# Swapping side chains on a nanobody against an Alcaligenaceae regulator

An aspartate juts from a helix of our target, a predicted transcriptional regulator from Alcaligenaceae, and the starting nanobody cups it in hydrogen bonds from CDR2. Nearby lie an arginine, a hydrophobic patch and a polar loop.

Target sequence: MTKMVYSIGDLKELIGLSKWTVYDLIKKGEFPRPVQLSTNRVGWRDADVRRWLDERPQTTETLPS

Starting nanobody: EVQLLESGGGLVQPGGSLRLSCAASGFIFEFFQMSWVRQAPGKGPEWVSGITASYGKTYYADSVKGRFTISRDNSKNTLYLQMNSLRAEDTAVYYCARHGILIGGGGGYQDYRGQGTLVTVSS

A model of the two together, with the target as the first chain:
């Protein structure tokens, strides 16, 4: 089920990205930064996640095999 | 569990048209890039067309540009391939494929595909 804002657990369950992977990508500037929801809680906006998913490289368009 | 089920294949004359469908289930369809791959008798698999997740940007192999149109209906969890101006060389089993999300040096590999639907183009 999609949401307006995703937790780190949602990202793992729905798109398979572990907590370590998400934060490693953020450090590299390759994943959207979260928004602050409360003092100790962050989340990722649906639009940011969808844009990131659509920006993944399309490697299959020229596969030789 | 991820399931992909192709349909719409059949026998058609050169110059004809067919529309393939792929019903998807067991995952959030709109989050995944999808593609069509075909395998002609005695040949290896050939990527035909791809479409990105929510915003639906499309890509085509040179051999099908201008003749085939990939599309998706995320509300129906369905991927489509409209095939026009069909030629004998388009004869193949057509597979619907989902792409995993890869990090680093490349895009996602095909991590699931369906059983395929046979398209035969013959006079």

All structures and outcomes here are computed predictions, with nothing measured at the bench. Numbering is sequential along each chain and follows no antibody scheme. Each trial alters the working design, the best variant so far, and is compared with it.

## Trial 1: S54F

Q: The binder's Ser54, in CDR2, hydrogen-bonds to target Arg50 and, through its backbone, to target Asp54. What does phenylalanine do here?

A: The swap is predicted to be harmless, but is not kept. The ring lies against target Arg50, Leu53 and Asp54, and the backbone bond survives. New packing may offset the lost bond to Arg50.

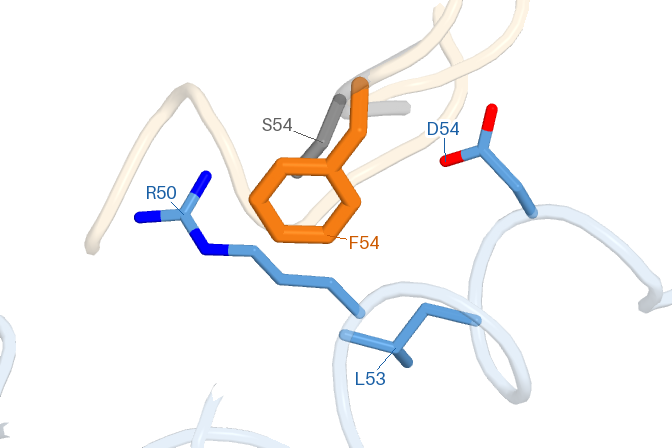
S54F beside target Arg50, Leu53 and Asp54, with the old side chain gray, the new one orange and target residues blue. These views use one predicted model apiece and draw its polar contacts as dashes; the discussion ignores those that don't recur across predictions.

## Trial 2: Q33L and I103R

Q: In CDR1, Gln33 hydrogen-bonds to target Gln58 and the Arg56 backbone. In CDR3, Ile103 rests on target Leu17, Leu25 and Trp52. How do leucine and arginine fare in their places?

A: The pair ranks worse, and no reliable bound structure emerges. Leucine cannot make glutamine's side-chain bonds, and arginine brings charge to a greasy patch, so either could be responsible.

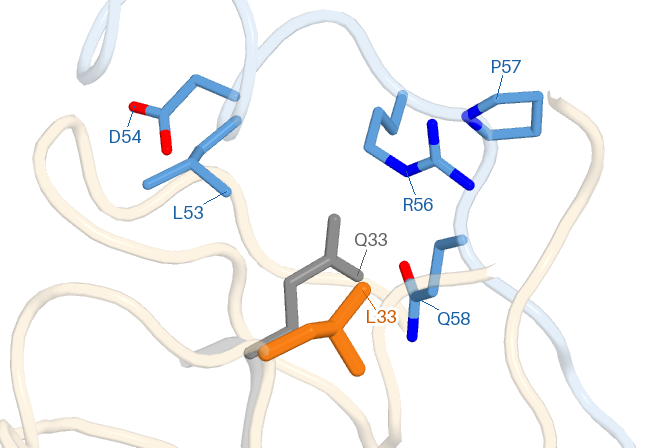
Q33L near target Arg56, Pro57 and Gln58.

## Trial 3: G50D and I51T

Q: Gly50 and Ile51 in CDR2 only graze target Gln58. What if they become aspartate and threonine?

A: This variant underperforms in silico, with its placement uncertain. Such faint contacts explain little, though the swaps might disturb the nanobody's own packing.

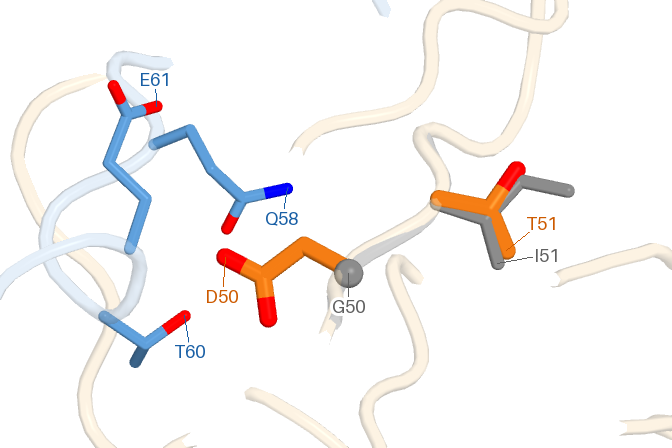
G50D and I51T laid onto the earlier design's pose, near target Gln58, Thr60 and Glu61.

## Trial 4: F31L

Q: Phe31 in CDR1 nestles among target Thr2, Leu14, Ile15, Arg50 and Leu53. How does leucine compare?

A: It ranks about level, and phenylalanine stays. Leucine loses target Leu14 but reaches the rest, suggesting that this pocket can accept a sizeable hydrophobic group without a ring.

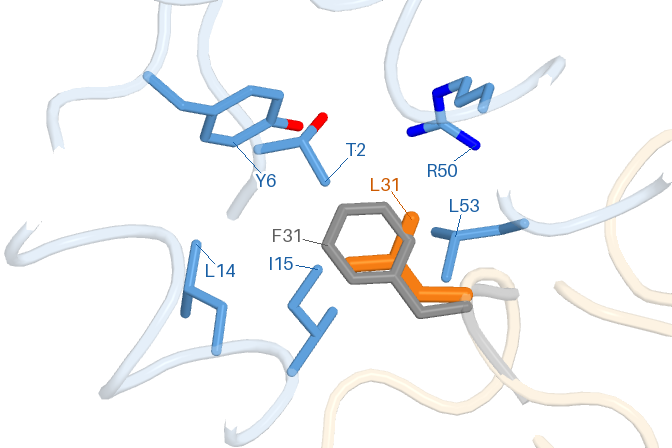
F31L among target Thr2, Tyr6, Leu14, Ile15, Arg50 and Leu53.

## Trial 5: A53Y and I103M

Q: Ala53 in CDR2 bonds through its backbone to target Asp54, while binder Ile103 meets the patch around target Trp52. What comes of tyrosine and methionine, respectively?

A: Together they are expected to reduce affinity. There is no dependable structure to inspect, but tyrosine may crowd CDR2, or flexible methionine may settle less well than isoleucine.

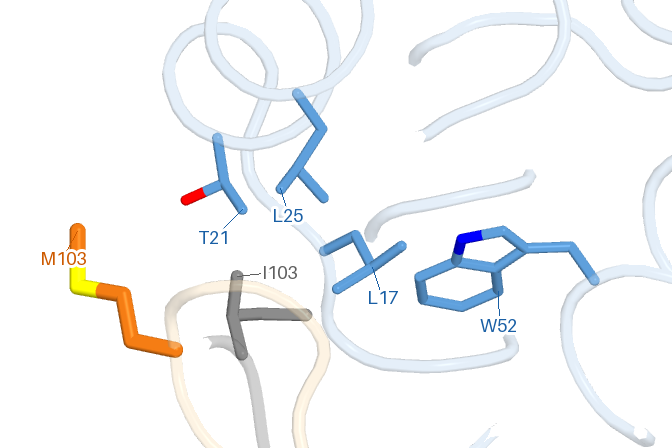
I103M beside target Leu17, Thr21, Leu25 and Trp52.

## Trial 6: I28T and Q33G

Q: Ile28 in CDR1 leans on target Met1 and Leu14, and binder Gln33 bonds to target Arg56 and Gln58. What happens when they shrink to threonine and glycine?

A: Predicted binding is about the same, and neither swap is kept. Thr28 just brushes target Leu14, and Gly33 makes no lasting contact. Gains elsewhere may compensate, including a bond from binder Gln110 to the backbone of target Glu61.

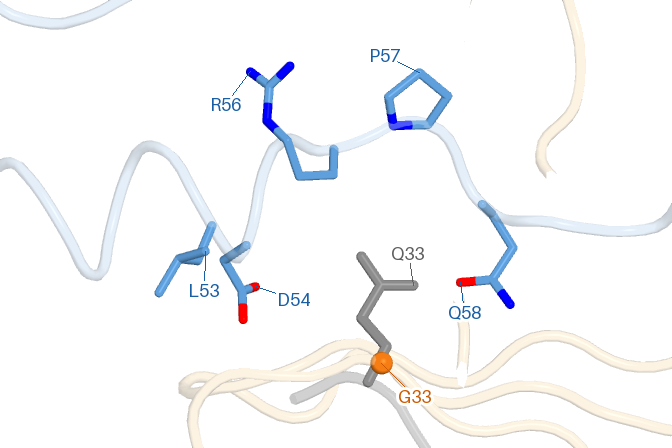
Q33G near target Arg56, Pro57 and Gln58.

## Trial 7: Q33L and I103V

Q: Leucine again replaces binder Gln33, the partner of target Arg56 and Gln58. What if binder Ile103, on target Leu17, Leu25 and Trp52, becomes valine alongside it?

A: The variant is predicted to bind more weakly and has no clear docking position. Suspicion falls on Q33L, shared with trial 2, perhaps because a greasy group suits this polar spot less than no side chain does. Neither trial isolates it, however.

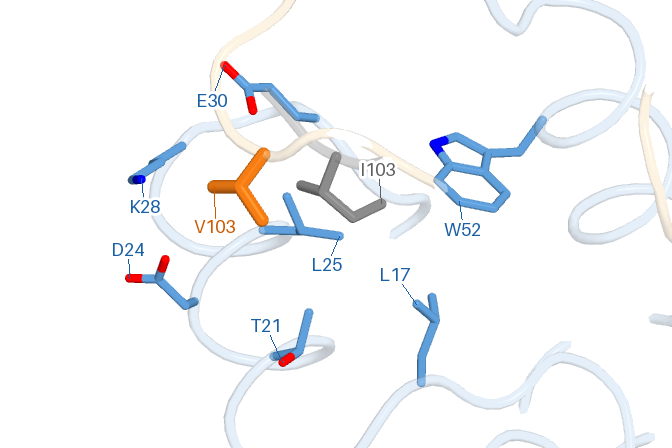
I103V facing target Leu17, Thr21, Leu25 and Trp52.

## Trial 8: F31L and H99D

Q: Binder Phe31 occupies the pocket by target Ile15 and Leu53, whereas His99 in CDR3 has no steady partner. How does leucine at 31 combine with aspartate at 99?

A: The combination ranks worse, leaving its contacts unresolved. Since F31L alone is neutral, the aspartate or the pairing is the likely cause, possibly because the new charge unsettles CDR3.

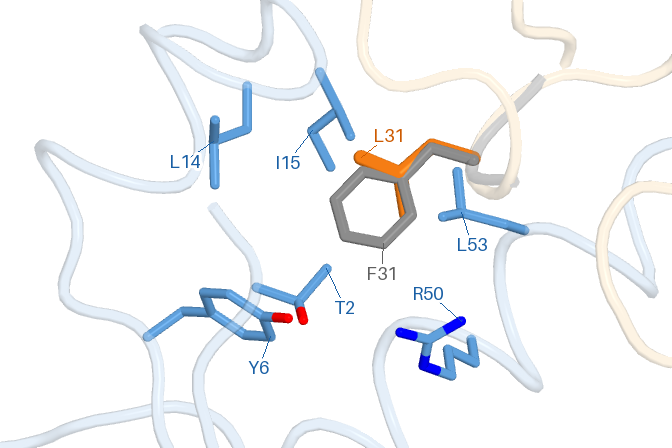
F31L laid onto the earlier design's pose, among target Leu14, Ile15, Arg50 and Leu53.

## Trial 9: S54E and G106Y

Q: Binder Ser54 bonds to target Arg50 and Asp54, and Gly106 in CDR3 holds no stable contact. What do glutamate and tyrosine bring?

A: They are predicted to be harmful together, and the complex is poorly defined. Target Asp54 might repel the glutamate, or CDR3 might need glycine's flexibility.

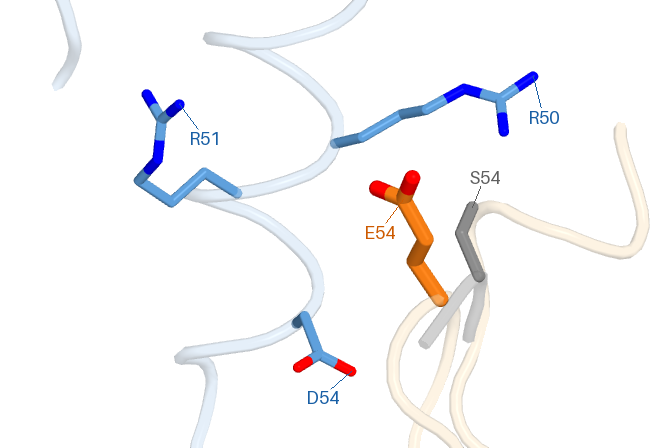
S54E beside target Arg50, Arg51 and Asp54.

## Trial 10: F31N

Q: What if binder Phe31, pressed against target Leu14, Ile15 and Leu53, becomes asparagine?

A: Weaker binding is predicted, without a trustworthy pose. Asparagine is close in size to the tolerated leucine, so its polarity is the probable problem in this hydrophobic pocket.

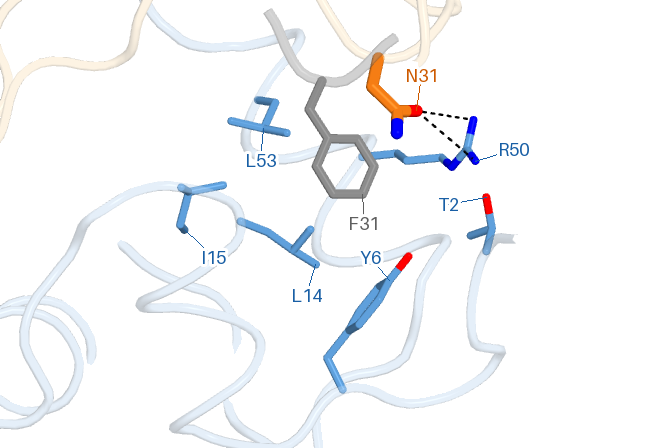
F31N among target Leu14, Ile15, Arg50 and Leu53.

## Trial 11: F31W and Q110H

Q: Binder Phe31 sits in that same pocket, while Gln110 in CDR3 skims target Leu63. How do tryptophan and histidine perform?

A: They underperform in silico, and the binder cannot be placed with confidence. Tryptophan may be too bulky, although the histidine could also contribute.

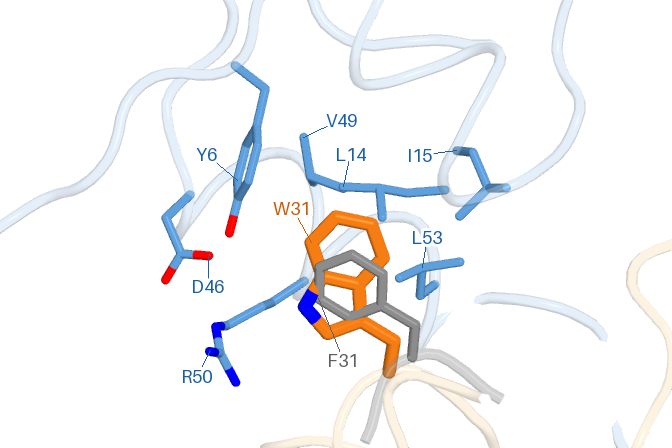
F31W surrounded by target Tyr6, Leu14, Ile15, Val49, Arg50 and Leu53.

## Trial 12: I28H and G50S

Q: Binder Ile28 touches target Met1 and Leu14, and binder Gly50 hardly reaches target Gln58. What follows from histidine at 28 and serine at 50?

A: The pair ranks far better and becomes the working design. His28 stays against target Leu14 and adds a hydrogen bond to target Glu13, while Ser50 still only grazes Gln58. Elsewhere, binder Glu30 gains a bond to target Thr2, and binder Gln33 loses its bond to target Arg56. Histidine plausibly suits a rim that is both greasy and acidic, but serine may support CDR2, so the credit remains with the pair.

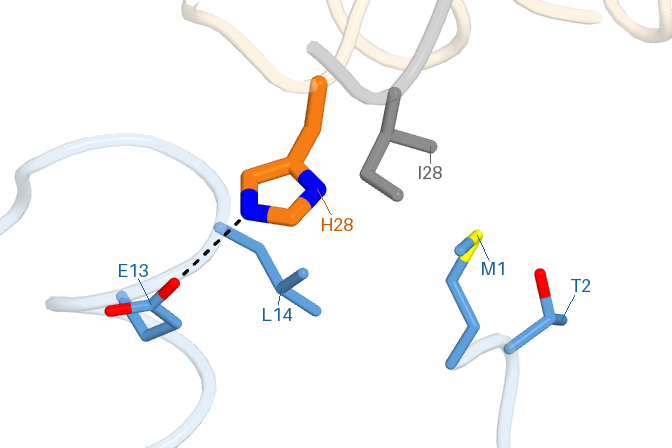
I28H beside target Met1, Thr2, Glu13 and Leu14.

## Trial 13: L102N

Q: Leu102 in CDR3 now rests against target Leu17. What does asparagine do in its place?

A: This swap is expected to enhance affinity and is carried forward. Asn102 lies against target Pro57, hydrogen-bonding to its backbone and to target Thr59. The backbone of binder Gly107 also bonds to Thr59. An amide can both donate and accept hydrogen bonds, which probably lets it fasten CDR3 to this polar loop.

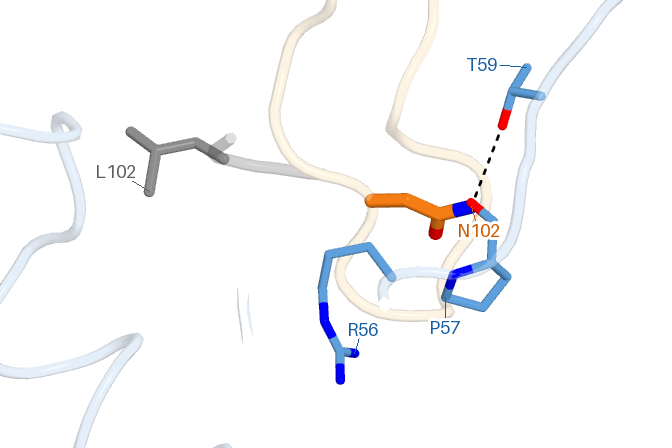
L102N with the old binder laid onto the new pose, near target Arg56, Pro57 and Thr59.

## Trial 14: F31V

Q: In the working design, Phe31 contacts target Leu14, Ile15, Arg50 and Leu53. How does valine fare?

A: It is predicted to bind far more weakly, with no settled pose. Valine is hydrophobic but shorter than leucine, which the starting design tolerates, so it probably cannot reach far enough into the pocket.

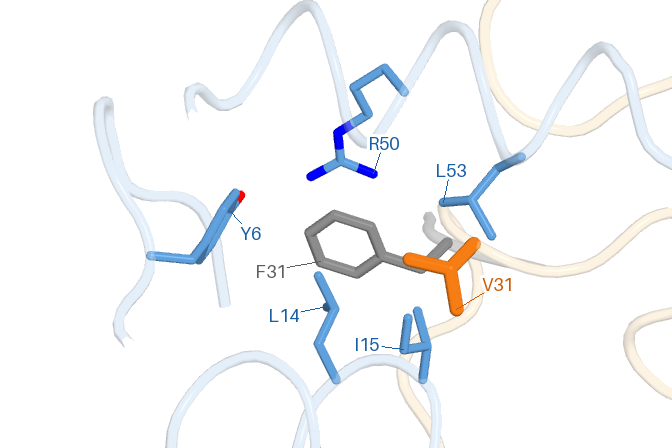
F31V among target Tyr6, Leu14, Ile15, Arg50 and Leu53.

## Trial 15: S54V and Y55S

Q: Binder Ser54 hydrogen-bonds to target Arg50, and its neighbor Tyr55 covers target Arg50, Arg51 and Asp54. Both backbones bond to Asp54. What if they become valine and serine?

A: The result ranks far worse. The backbone bonds persist, and Ser55 adds a bond to target Asp54, but the tyrosine's packing and the bond from 54 to Arg50 are gone. Binder Thr52 also lets go of target Asp54, as does binder His28 of target Glu13. These losses likely outweigh the gain, though neither swap can be singled out.

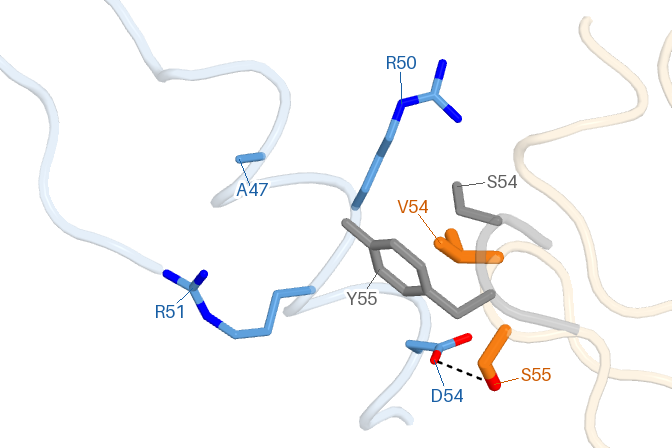
S54V and Y55S beside target Ala47, Arg50, Arg51 and Asp54.

## Trial 16: E30D and S54T

Q: Glu30 in CDR1 bonds to target Thr2 and forms a salt bridge with target Arg50, which binder Ser54 also holds. What do aspartate at 30 and threonine at 54 change?

A: The pair is predicted to be helpful, and both join the working design. Asp30 gives up Thr2, keeps the salt bridge and adds a backbone hydrogen bond to Arg50. Thr54 retains serine's contacts. The shorter acid may draw CDR1 closer, and threonine may stiffen CDR2 while preserving the hydroxyl.

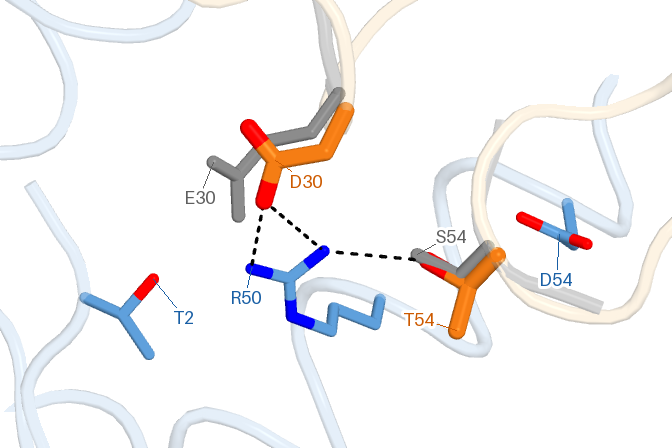
E30D and S54T around target Thr2, Arg50 and Asp54.

## Trial 17: H99N

Q: Binder His99 still has no regular partner on the target. Does asparagine make a difference?

A: The ranking hardly moves, so histidine stays. Asn99 brushes target Gln58, and binder Gln33 gains bonds to the backbones of target Leu53 and Arg56, while binder Gly107 loses its bond to target Thr59. These changes may cancel out.

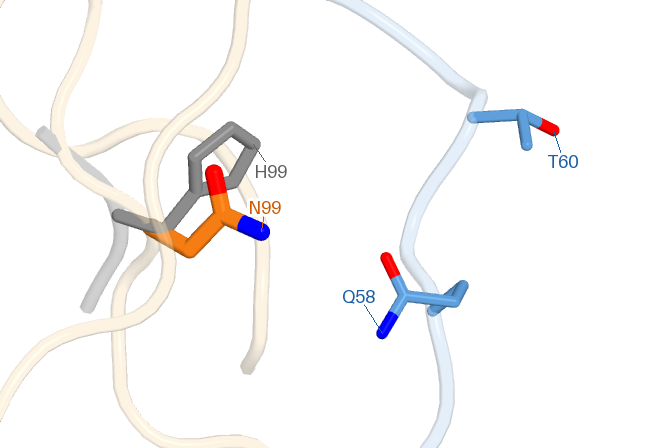
H99N near target Gln58 and Thr60.

## Trial 18: H28G and N102D

Q: Binder His28 now simply rests on target Leu14, and binder Asn102 bonds to target Thr59 and the Pro57 backbone. What happens with glycine and aspartate, respectively?

A: A large drop in affinity is predicted, and no convincing complex emerges. Glycine removes the side chain that meets Leu14, while aspartate cannot donate a hydrogen bond to the proline's carbonyl. Either or both could explain the drop.

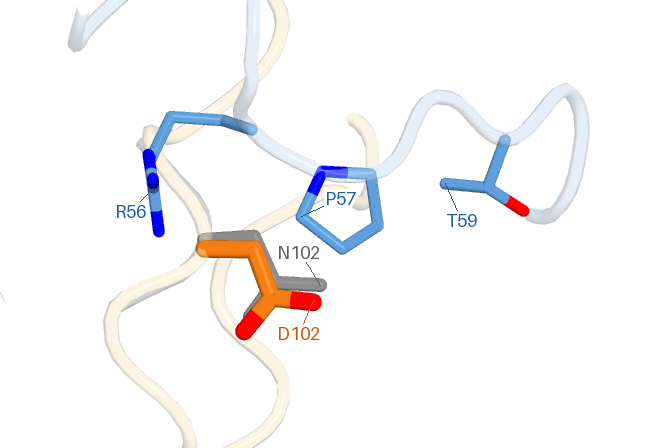
N102D beside target Arg56, Pro57 and Thr59.

## The best design: I28H, E30D, G50S, S54T and L102N

Carrying the swaps from trials 12, 13 and 16, this design ranks far better than the start, and its interface is predicted with confidence.

Final sequence: EVQLLESGGGLVQPGGSLRLSCAASGFHFDFFQMSWVRQAPGKGPEWVSSITATYGKTYYADSVKGRFTISRDNSKNTLYLQMNSLRAEDTAVYYCARHGINIGGGGGYQDYRGQGTLVTVSS

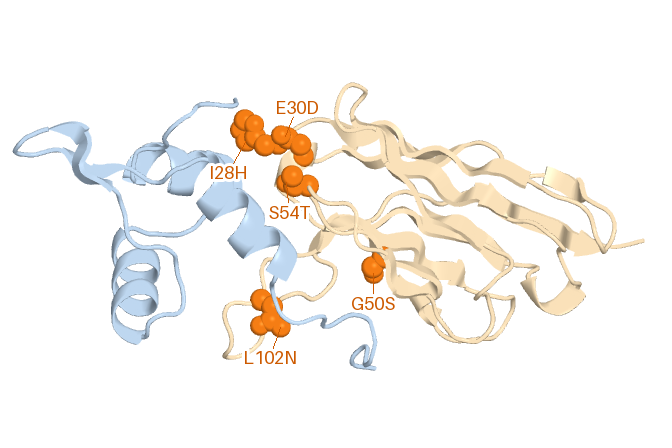
The whole final complex, with the target pale blue, the binder pale orange and side chains that differ from the start as orange spheres.

## What this target wants from a binder

In CDR1, the predictions favor a substantial hydrophobic side chain at 31 to fill the pocket of target Leu14, Ile15 and Leu53. Phenylalanine serves, and leucine matches it in the starting design. They also favor histidine at 28 against target Leu14, tested together with serine at binder position 50.

Around target Arg50, the preferred combination is a short acid at binder position 30 and threonine's hydroxyl at 54. Binder Thr52, Tyr55 and the CDR2 backbone hold target Asp54. In CDR3, a neutral amide at 102 suits target Pro57 and Thr59, while the flanking Ile101 and Ile103 cover hydrophobic surface, including target Trp52 and Leu25.

The clearest thing to avoid is a short or polar side chain at binder position 31. Paired swaps give less certain warnings against acids at binder positions 50, 54, 99 and 102, leucine at 33, replacing Ile103, and stripping the rings from 28 or 55.